The target is a DUF551 domain-containing protein from Aggregatibacter actinomycetemcomitans.

Target sequence: MAKNNGWIKCSDRLPENWSEVLFAIKTSESESGWLIRTGSYFDDGLEFCSFDGVQFEGVTHWKPLPKPPIDYLL

Starting nanobody, numbered sequentially rather than by an antibody scheme: EVQLVESGGGLVQPGRSLTLSCAASGSTISGLVMGWYRQAPGKQRELVAAIKKRSTYYADSVKGRFTISRDNAKNSIYLQMNSLRPEDTALYYCARILSFVYGIVYWGQGTQVTVSS

Computed backbone of the complex, before any changes:
Amino acid sequence: MAKNNGWIKCSDRLPENWSEVLFAIKTSESESGWLIRTGSYFDDGLEFCSFDGVQFEGVTHWKPLPKPPIDYLL
Amino acid sequence: EVQLVESGGGLVQPGRSLTLSCAASGSTISGLVMGWYRQAPGKQRELVAAIKKRSTYYADSVKGRFTISRDNAKNSIYLQMNSLRPEDTALYYCARILSFVYGIVYWGQGTQVTVSS
Repeated sequence: MAKNNGWIKCSDRLPENWSEVLFAIKTSESESGWLIRTGSYFDDGLEFCSFDGVQFEGVTHWKPLPKPPIDYLL
Repeated sequence: EVQLVESGGGLVQPGRSLTLSCAASGSTISGLVMGWYRQAPGKQRELVAAIKKRSTYYADSVKGRFTISRDNAKNSIYLQMNSLRPEDTALYYCARILSFVYGIVYWGQGTQVTVSS
């Protein structure tokens, strides 16, 4: 089991420029206390953006995107 | 929705230059991830260059020769291609890129670039 479920603190290390990641924001508006989105990181402005182009503020954690499923024919 | 129209392709000799243009309509592209893909005959479509704001990305095969740019007033992106080589021969597509990893991309019809003696 990866430390912290594989989540990396932004204060410890930011993603590489143009990386596609899961990112997380603390929120009182969900039962888990977290808003989690997929998107991209850009070091010009230290921005996390969802794939539809919405910029999110307050991102504290990120992790690599999961690998796609491996589809075995038959 | 967004429509993308490429232009500027043609037949050129090796070592020459071309500028490709992509005009977007239907919505503004400022702040979006935009780019250029190319597809040579019998090969898969590959990313050539991408831009978001001031940040740019280039495939290794084109670094130092190609330059992507954006003109927000014209709602357009461009690809300046210098020192063209026969292996640059391909159909070039302007693209709105949502995800590279998952391959979520909208693109136009493409413009042909042929580099040949």

All structures here are computed, and every binding outcome is a prediction from a modeled interface, not a measurement.

The first step changes binder Thr56 to Tyr in CDR2. In this model, the edit appears to leave binding no better or worse, and the parent sequence is kept. Threonine only grazes target Trp18, while tyrosine forms a backbone hydrogen bond to it. That bond does not use the new ring, which may explain the lack of benefit.

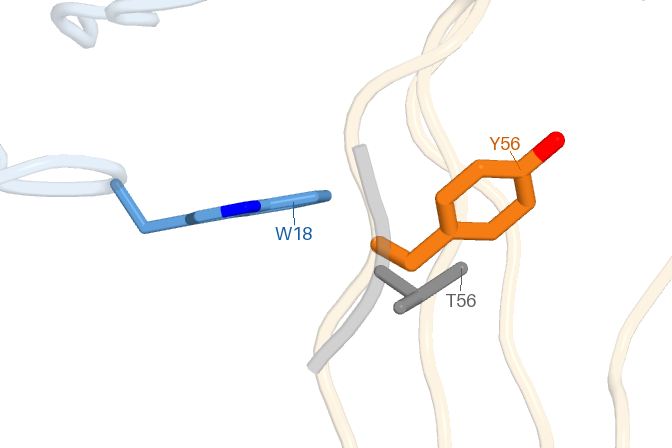
Thr56 to Tyr beside target Trp18, with the old side chain in gray, the new one in orange and the target in blue. Dashes in these pictures mark polar contacts in a single prediction; the text follows the consensus of the predictions, so the two can differ.

Tyr102 to Met, in CDR3, is set against the parent sequence, and the predicted advantage goes to the parent. Tyrosine rests against target Leu65 and hydrogen-bonds to the backbone of target Pro66. Methionine has neither ring nor hydroxyl, a plausible cause, though the variant cannot be placed reliably.

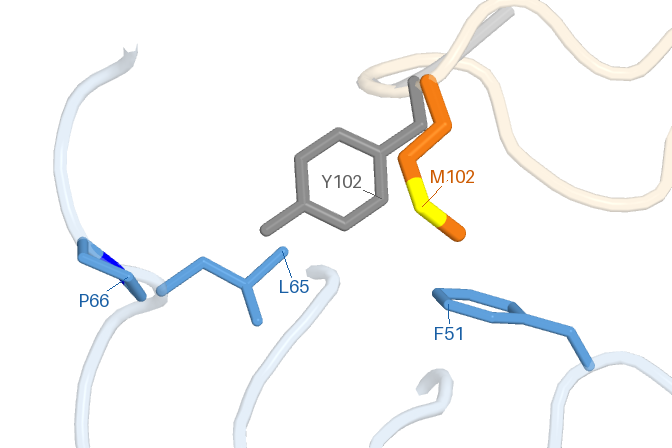
Tyr102 to Met, with target Phe51, Leu65 and Pro66.

For Ser99 to Phe, also in CDR3, the model reports impaired binding. Serine hydrogen-bonds to target Glu20 and lies against target Phe51. The variant's pose is uncertain, so crowding by the bulky ring is only an inference, and the edit is dropped.

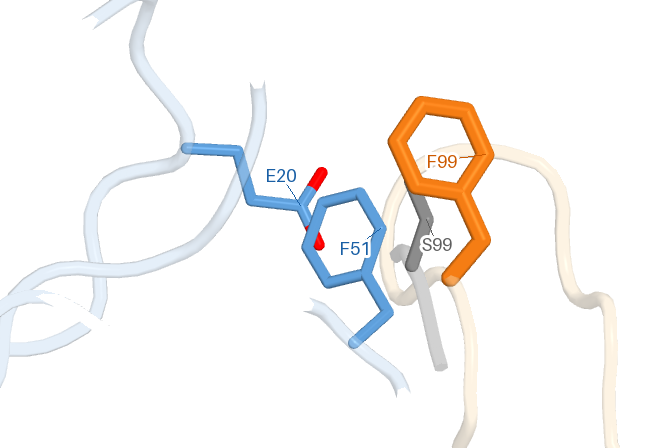
Ser99 to Phe, with target Glu20 and Phe51.

Given Ser55 to Asn in CDR2, the model expects improved binding, and the variant becomes the parent sequence. Both residues lie against target Trp18, but the hydrogen bond moves from Trp18 to target Asn17. The longer amide side chain may reach polar partners that a short hydroxyl cannot.

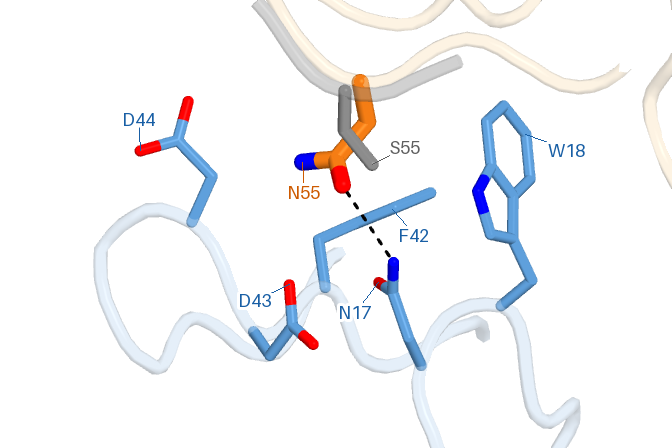
Ser55 to Asn, with target Asn17, Trp18, Phe42, Asp43 and Asp44.

Tyr57 to Lys, in CDR2, appears to make the modeled nanobody a better binder and is carried forward. Lysine sits against target Trp18, as tyrosine does. Elsewhere, binder Arg54 loses its packing with target Asp44, and binder Arg96 its hydrogen bond to the backbone of target Phe51. These contacts do not explain the gain.

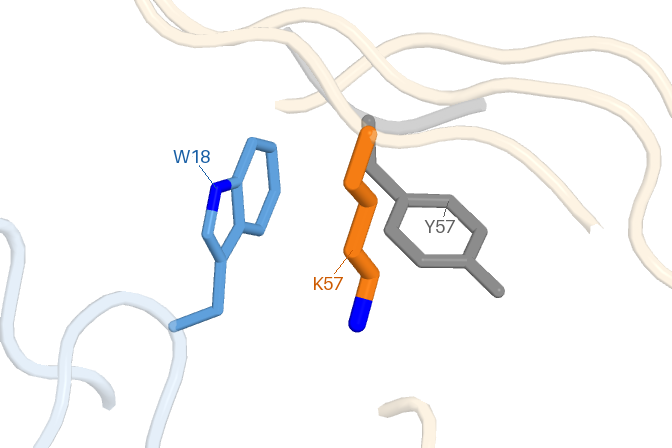
Tyr57 to Lys, with target Trp18.

Between Ser99 to Asn and the updated parent sequence, the prediction favors the parent by a wide margin. The edit replaces the hydroxyl that bonds to target Glu20 with a larger amide next to target Phe51. The model finds no dependable placement for the variant, leaving the cause unresolved.

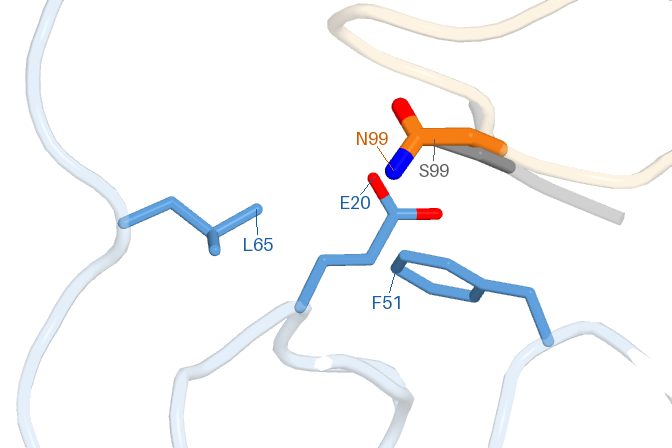
Ser99 to Asn, with target Glu20, Phe51 and Leu65.

The next step repeats Ser99 to Phe on this parent sequence, and the model returns severely impaired binding. The parent keeps its serine, which touches target Glu20 and Phe51. The variant's position is again unclear, consistent with a site that has little room for a ring.

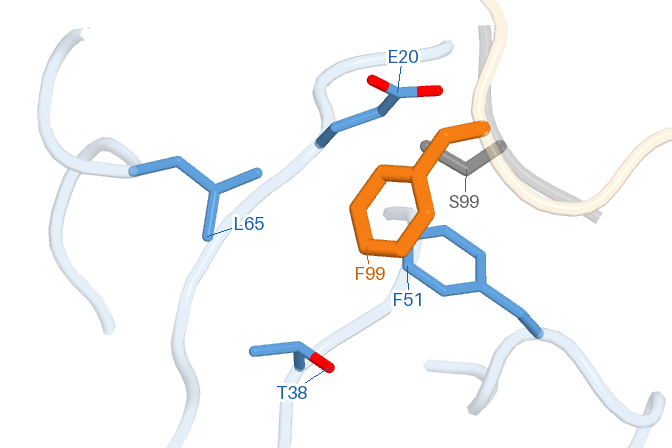
Ser99 to Phe, with target Glu20, Thr38, Phe51 and Leu65.

With Leu98 to Gly in CDR3, expected binding is diminished, and the edit is discarded. Leucine presses against target Phe51, which glycine scarcely reaches. Binder Arg96 regains its bond to the Phe51 backbone, but binder Val101 loses its packing with target Glu20 and Leu65. Removing the side chain probably costs hydrophobic contact and loosens the loop.

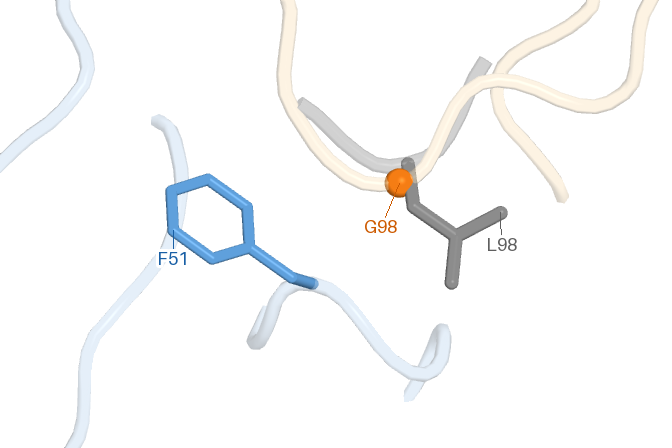
Leu98 to Gly, with target Phe51.

Lys52 to Ala in CDR2 is combined with Leu98 to Val and Val101 to Leu in CDR3. In this model the variant appears to bind better, and all three edits enter the parent sequence. Ala52 stays against target Trp18 and Phe42 but gives up lysine's salt bridge to target Glu47. Val98 still meets target Phe51. Leu101 keeps the contact with target Leu65 and the backbone hydrogen bond to target Glu20, though not the packing with Glu20.

Nearby, binder Arg54 pairs with Glu47 in place of binder Lys53, and binder Asn55 gains hydrogen bonds to target Trp18 and Asp43. This rearrangement may contribute, but no single edit can be credited.

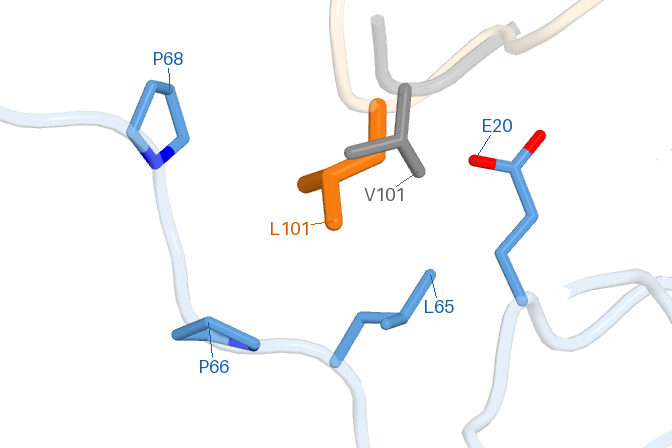
Val101 to Leu, with target Glu20, Leu65, Pro66 and Pro68.

When Lys53 to Tyr, Val98 to Trp and Tyr102 to Pro are tested together, the parent sequence holds a large predicted advantage. In the parent, Lys53 of CDR2 hydrogen-bonds to target Gln55, Val98 meets target Phe51, and Tyr102 engages target Leu65, Pro66 and Pro68. The variant has no trustworthy pose. Tryptophan's bulk or proline's constrained backbone could disturb CDR3, but the effects cannot be separated.

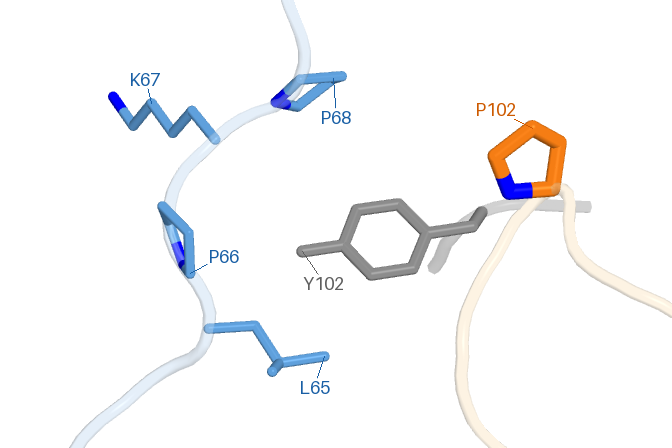
Tyr102 to Pro, with target Leu65, Pro66, Lys67 and Pro68.

For Gly31 to Ser in CDR1, the model reports essentially unaltered binding, so glycine stays. Glycine only brushes target Gly53, whereas serine hydrogen-bonds to its backbone. The new bond may do little more than replace one to water.

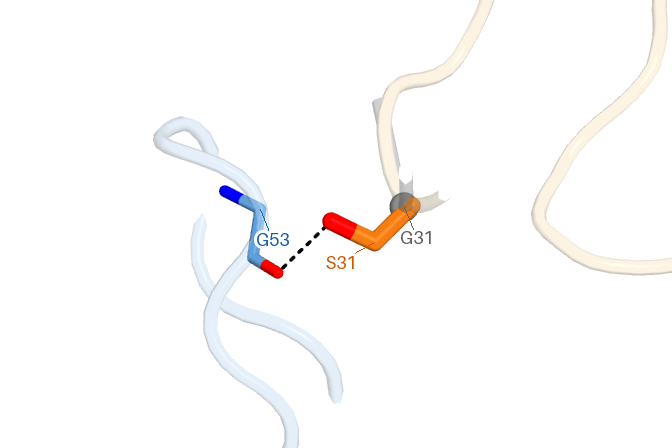
Gly31 to Ser, with target Gly53.

Given Leu32 to Tyr in CDR1, along with Lys57 to Thr and Tyr102 to Lys, the model expects greatly diminished binding, and none is kept. In the parent sequence, Leu32 skims target Asp52 and Gly53, Lys57 lies against target Trp18, and Tyr102 covers target Leu65 and Pro68. A charge may suit that last, nonpolar patch poorly, but the variant's placement is uncertain and no edit is isolated.

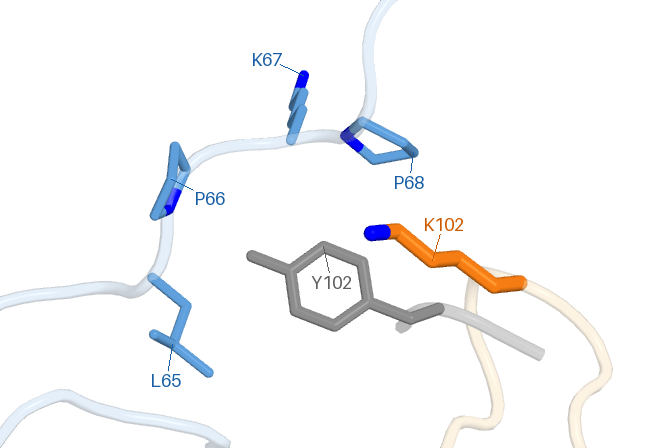
Tyr102 to Lys, laid onto the parent's pose, with target Leu65, Pro66, Lys67 and Pro68.

Ala50 to Met, in CDR2, appears to leave the modeled nanobody far worse at binding and is rejected. Both residues touch target Trp18, but with methionine, binder Val33 loses its packing there and binder Asn55 its hydrogen bond to that residue. Binder Arg54 also trades its salt bridge with target Glu47 for contact with target Asp44. The longer side chain likely pushes its neighbors away from Trp18.

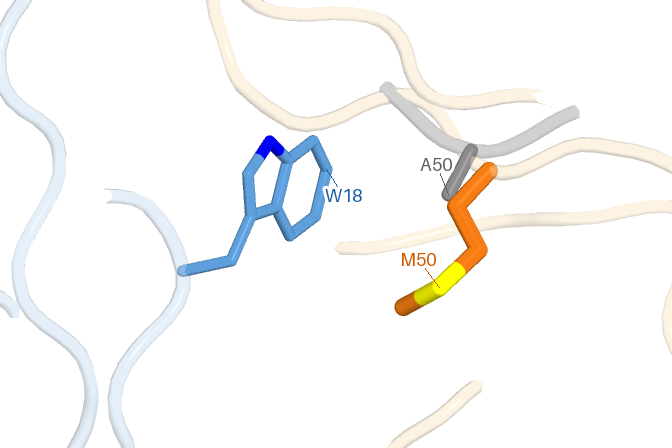
Ala50 to Met, with target Trp18.

Comparing Ser99 to His with the parent sequence gives the parent a large lead in predicted binding. Histidine still meets target Phe51 but lacks the hydrogen bond to target Glu20. Binder Val98 loses its own contact with Phe51, while binder Leu32 gains one with target Asp52. As with phenylalanine, a ring may be too bulky here.

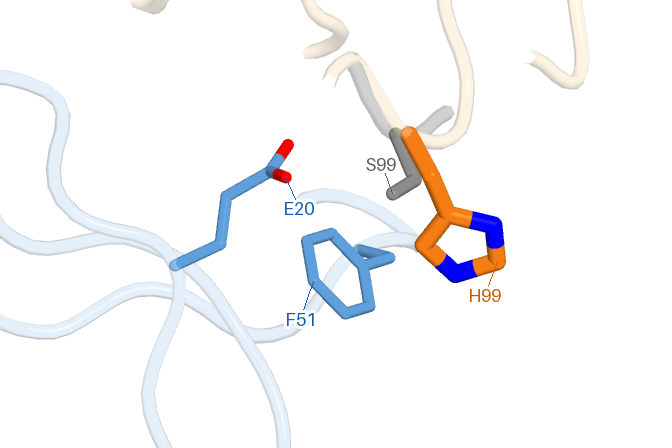
Ser99 to His, with target Glu20 and Phe51.

For Ser99 to Asn, now on the current parent sequence, the model reports about the same binding, and serine is retained. Asparagine stays against target Phe51 and loses the hydrogen bond to target Glu20, while binder Phe100 gains packing with Glu20, perhaps in compensation. The bond is thus dispensable here, and the contrast with the earlier asparagine step suggests that tolerance depends on the surrounding sequence.

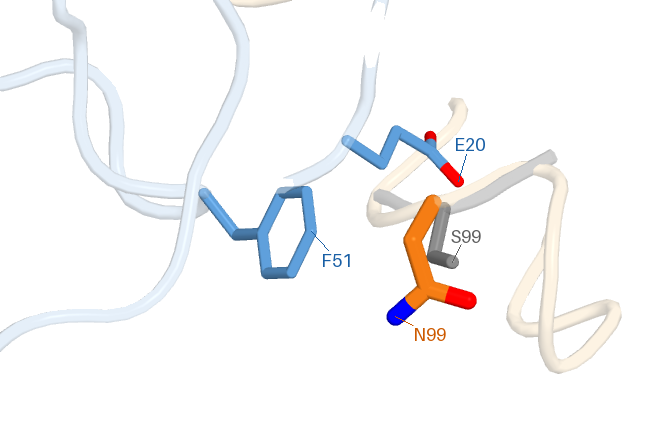
Ser99 to Asn, with target Glu20 and Phe51.

With Tyr102 to Leu, the model expects weaker binding, and tyrosine remains. Leucine gives up the packing with target Leu65 and Pro68 and the bond to the backbone of target Pro66, making only glancing contact with target Glu20. Hydrophobicity alone seems insufficient at this position.

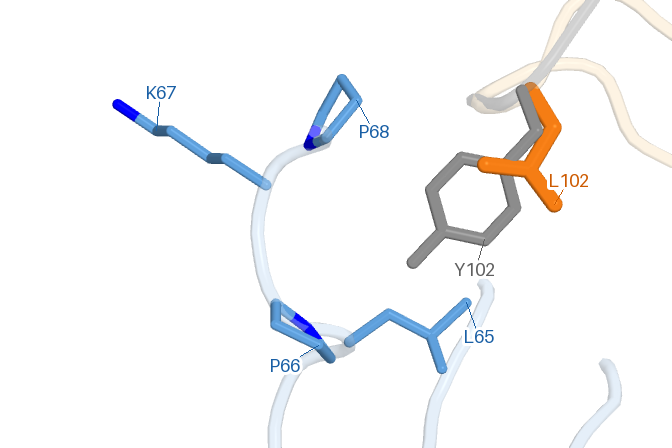
Tyr102 to Leu, with target Leu65, Pro66, Lys67 and Pro68.

In this model, Lys53 to Ser appears neither to help nor to harm binding, and it is not adopted. The hydrogen bond to target Gln55 disappears, and serine finds no lasting partner. Binder Arg54 loses its salt bridge with target Glu47, while binder Leu32 gains contact with target Asp52. The lost polar contacts seem either minor or readily offset.

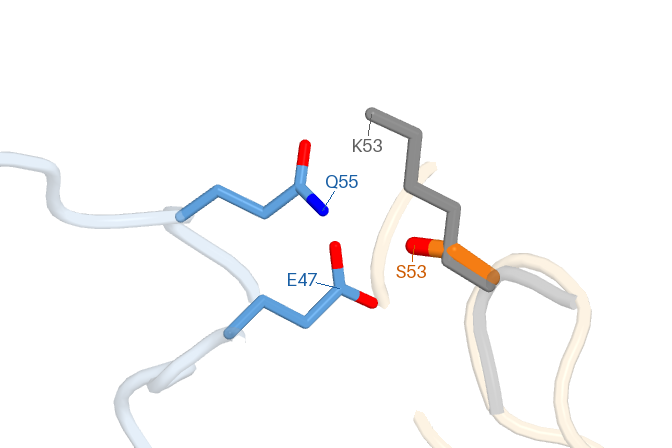
Lys53 to Ser, with target Glu47 and Gln55.

Ala52 to Tyr, Lys57 to Leu and Ser99 to Val are weighed together against the parent sequence, and the prediction strongly favors the parent. Tyr52 keeps target Trp18 and Phe42, reaches target Glu47 and Cys49, and hydrogen-bonds to Glu47. Leu57 stays against target Trp18, and Val99 meets target Phe51 without bonding to target Glu20.

Binder Lys53 takes over the Glu47 salt bridge from binder Arg54, and binder Phe100 gains packing with Glu20. However, binder Asn55 loses its backbone hydrogen bond to target Asp44, and binder Val98 parts from Phe51. The added contacts may come at the cost of fit in both loops, though no one edit can be blamed.

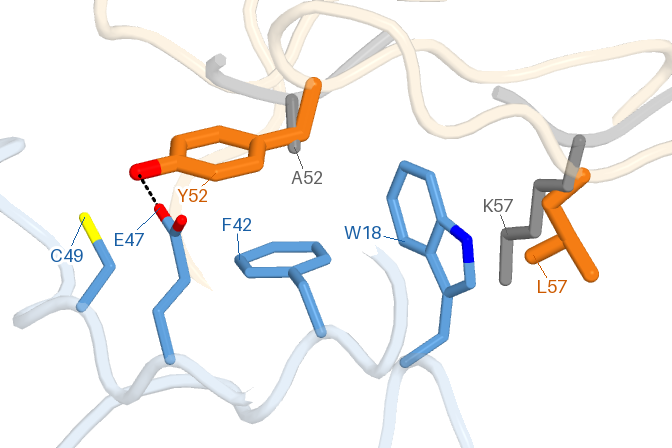
Ala52 to Tyr and Lys57 to Leu, with target Trp18, Phe42, Glu47 and Cys49.

The best design carries Lys52 to Ala, Ser55 to Asn, Tyr57 to Lys, Leu98 to Val and Val101 to Leu. Its interface is modeled with confidence, and it is predicted to bind far better than the starting nanobody.

Final sequence: EVQLVESGGGLVQPGRSLTLSCAASGSTISGLVMGWYRQAPGKQRELVAAIAKRNTKYADSVKGRFTISRDNAKNSIYLQMNSLRPEDTALYYCARIVSFLYGIVYWGQGTQVTVSS

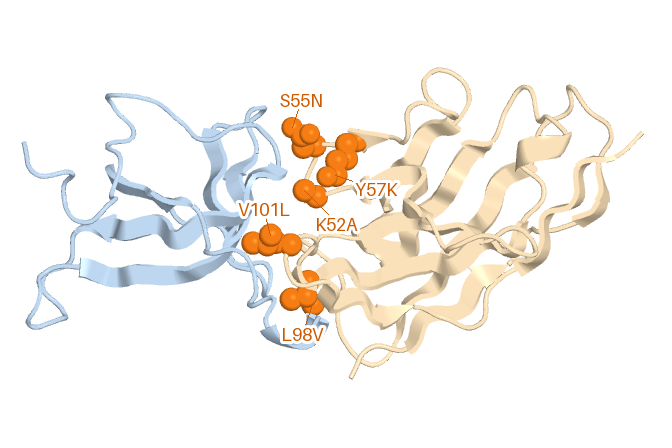
The final complex, with the target in pale blue, the binder in pale orange and side chains that differ from the start as orange spheres.

The predictions favor a binder that surrounds target Trp18 without crowding it. That means small side chains at binder position 50 and, less certainly, 52, with lysine over tyrosine at 57. Asparagine at 55 supplies hydrogen bonds to target Asn17, Trp18, Asp43 and Asp44.

In CDR3, they favor a branched aliphatic residue at 98 against target Phe51 and a small polar residue at 99, most dependably serine. The backbone at 100 and 101 bonds to target Glu20, while the hydrophobic side chains there meet target Trp18 and Leu65. Position 102 is best served by tyrosine, which both covers target Leu65 and Pro68 and bonds to the backbone of target Pro66.

The predictions argue against bulk at 50, glycine at 98, rings at 99 and replacing Tyr102. An extra hydrogen bond at binder position 31 or 56 brings no evident gain.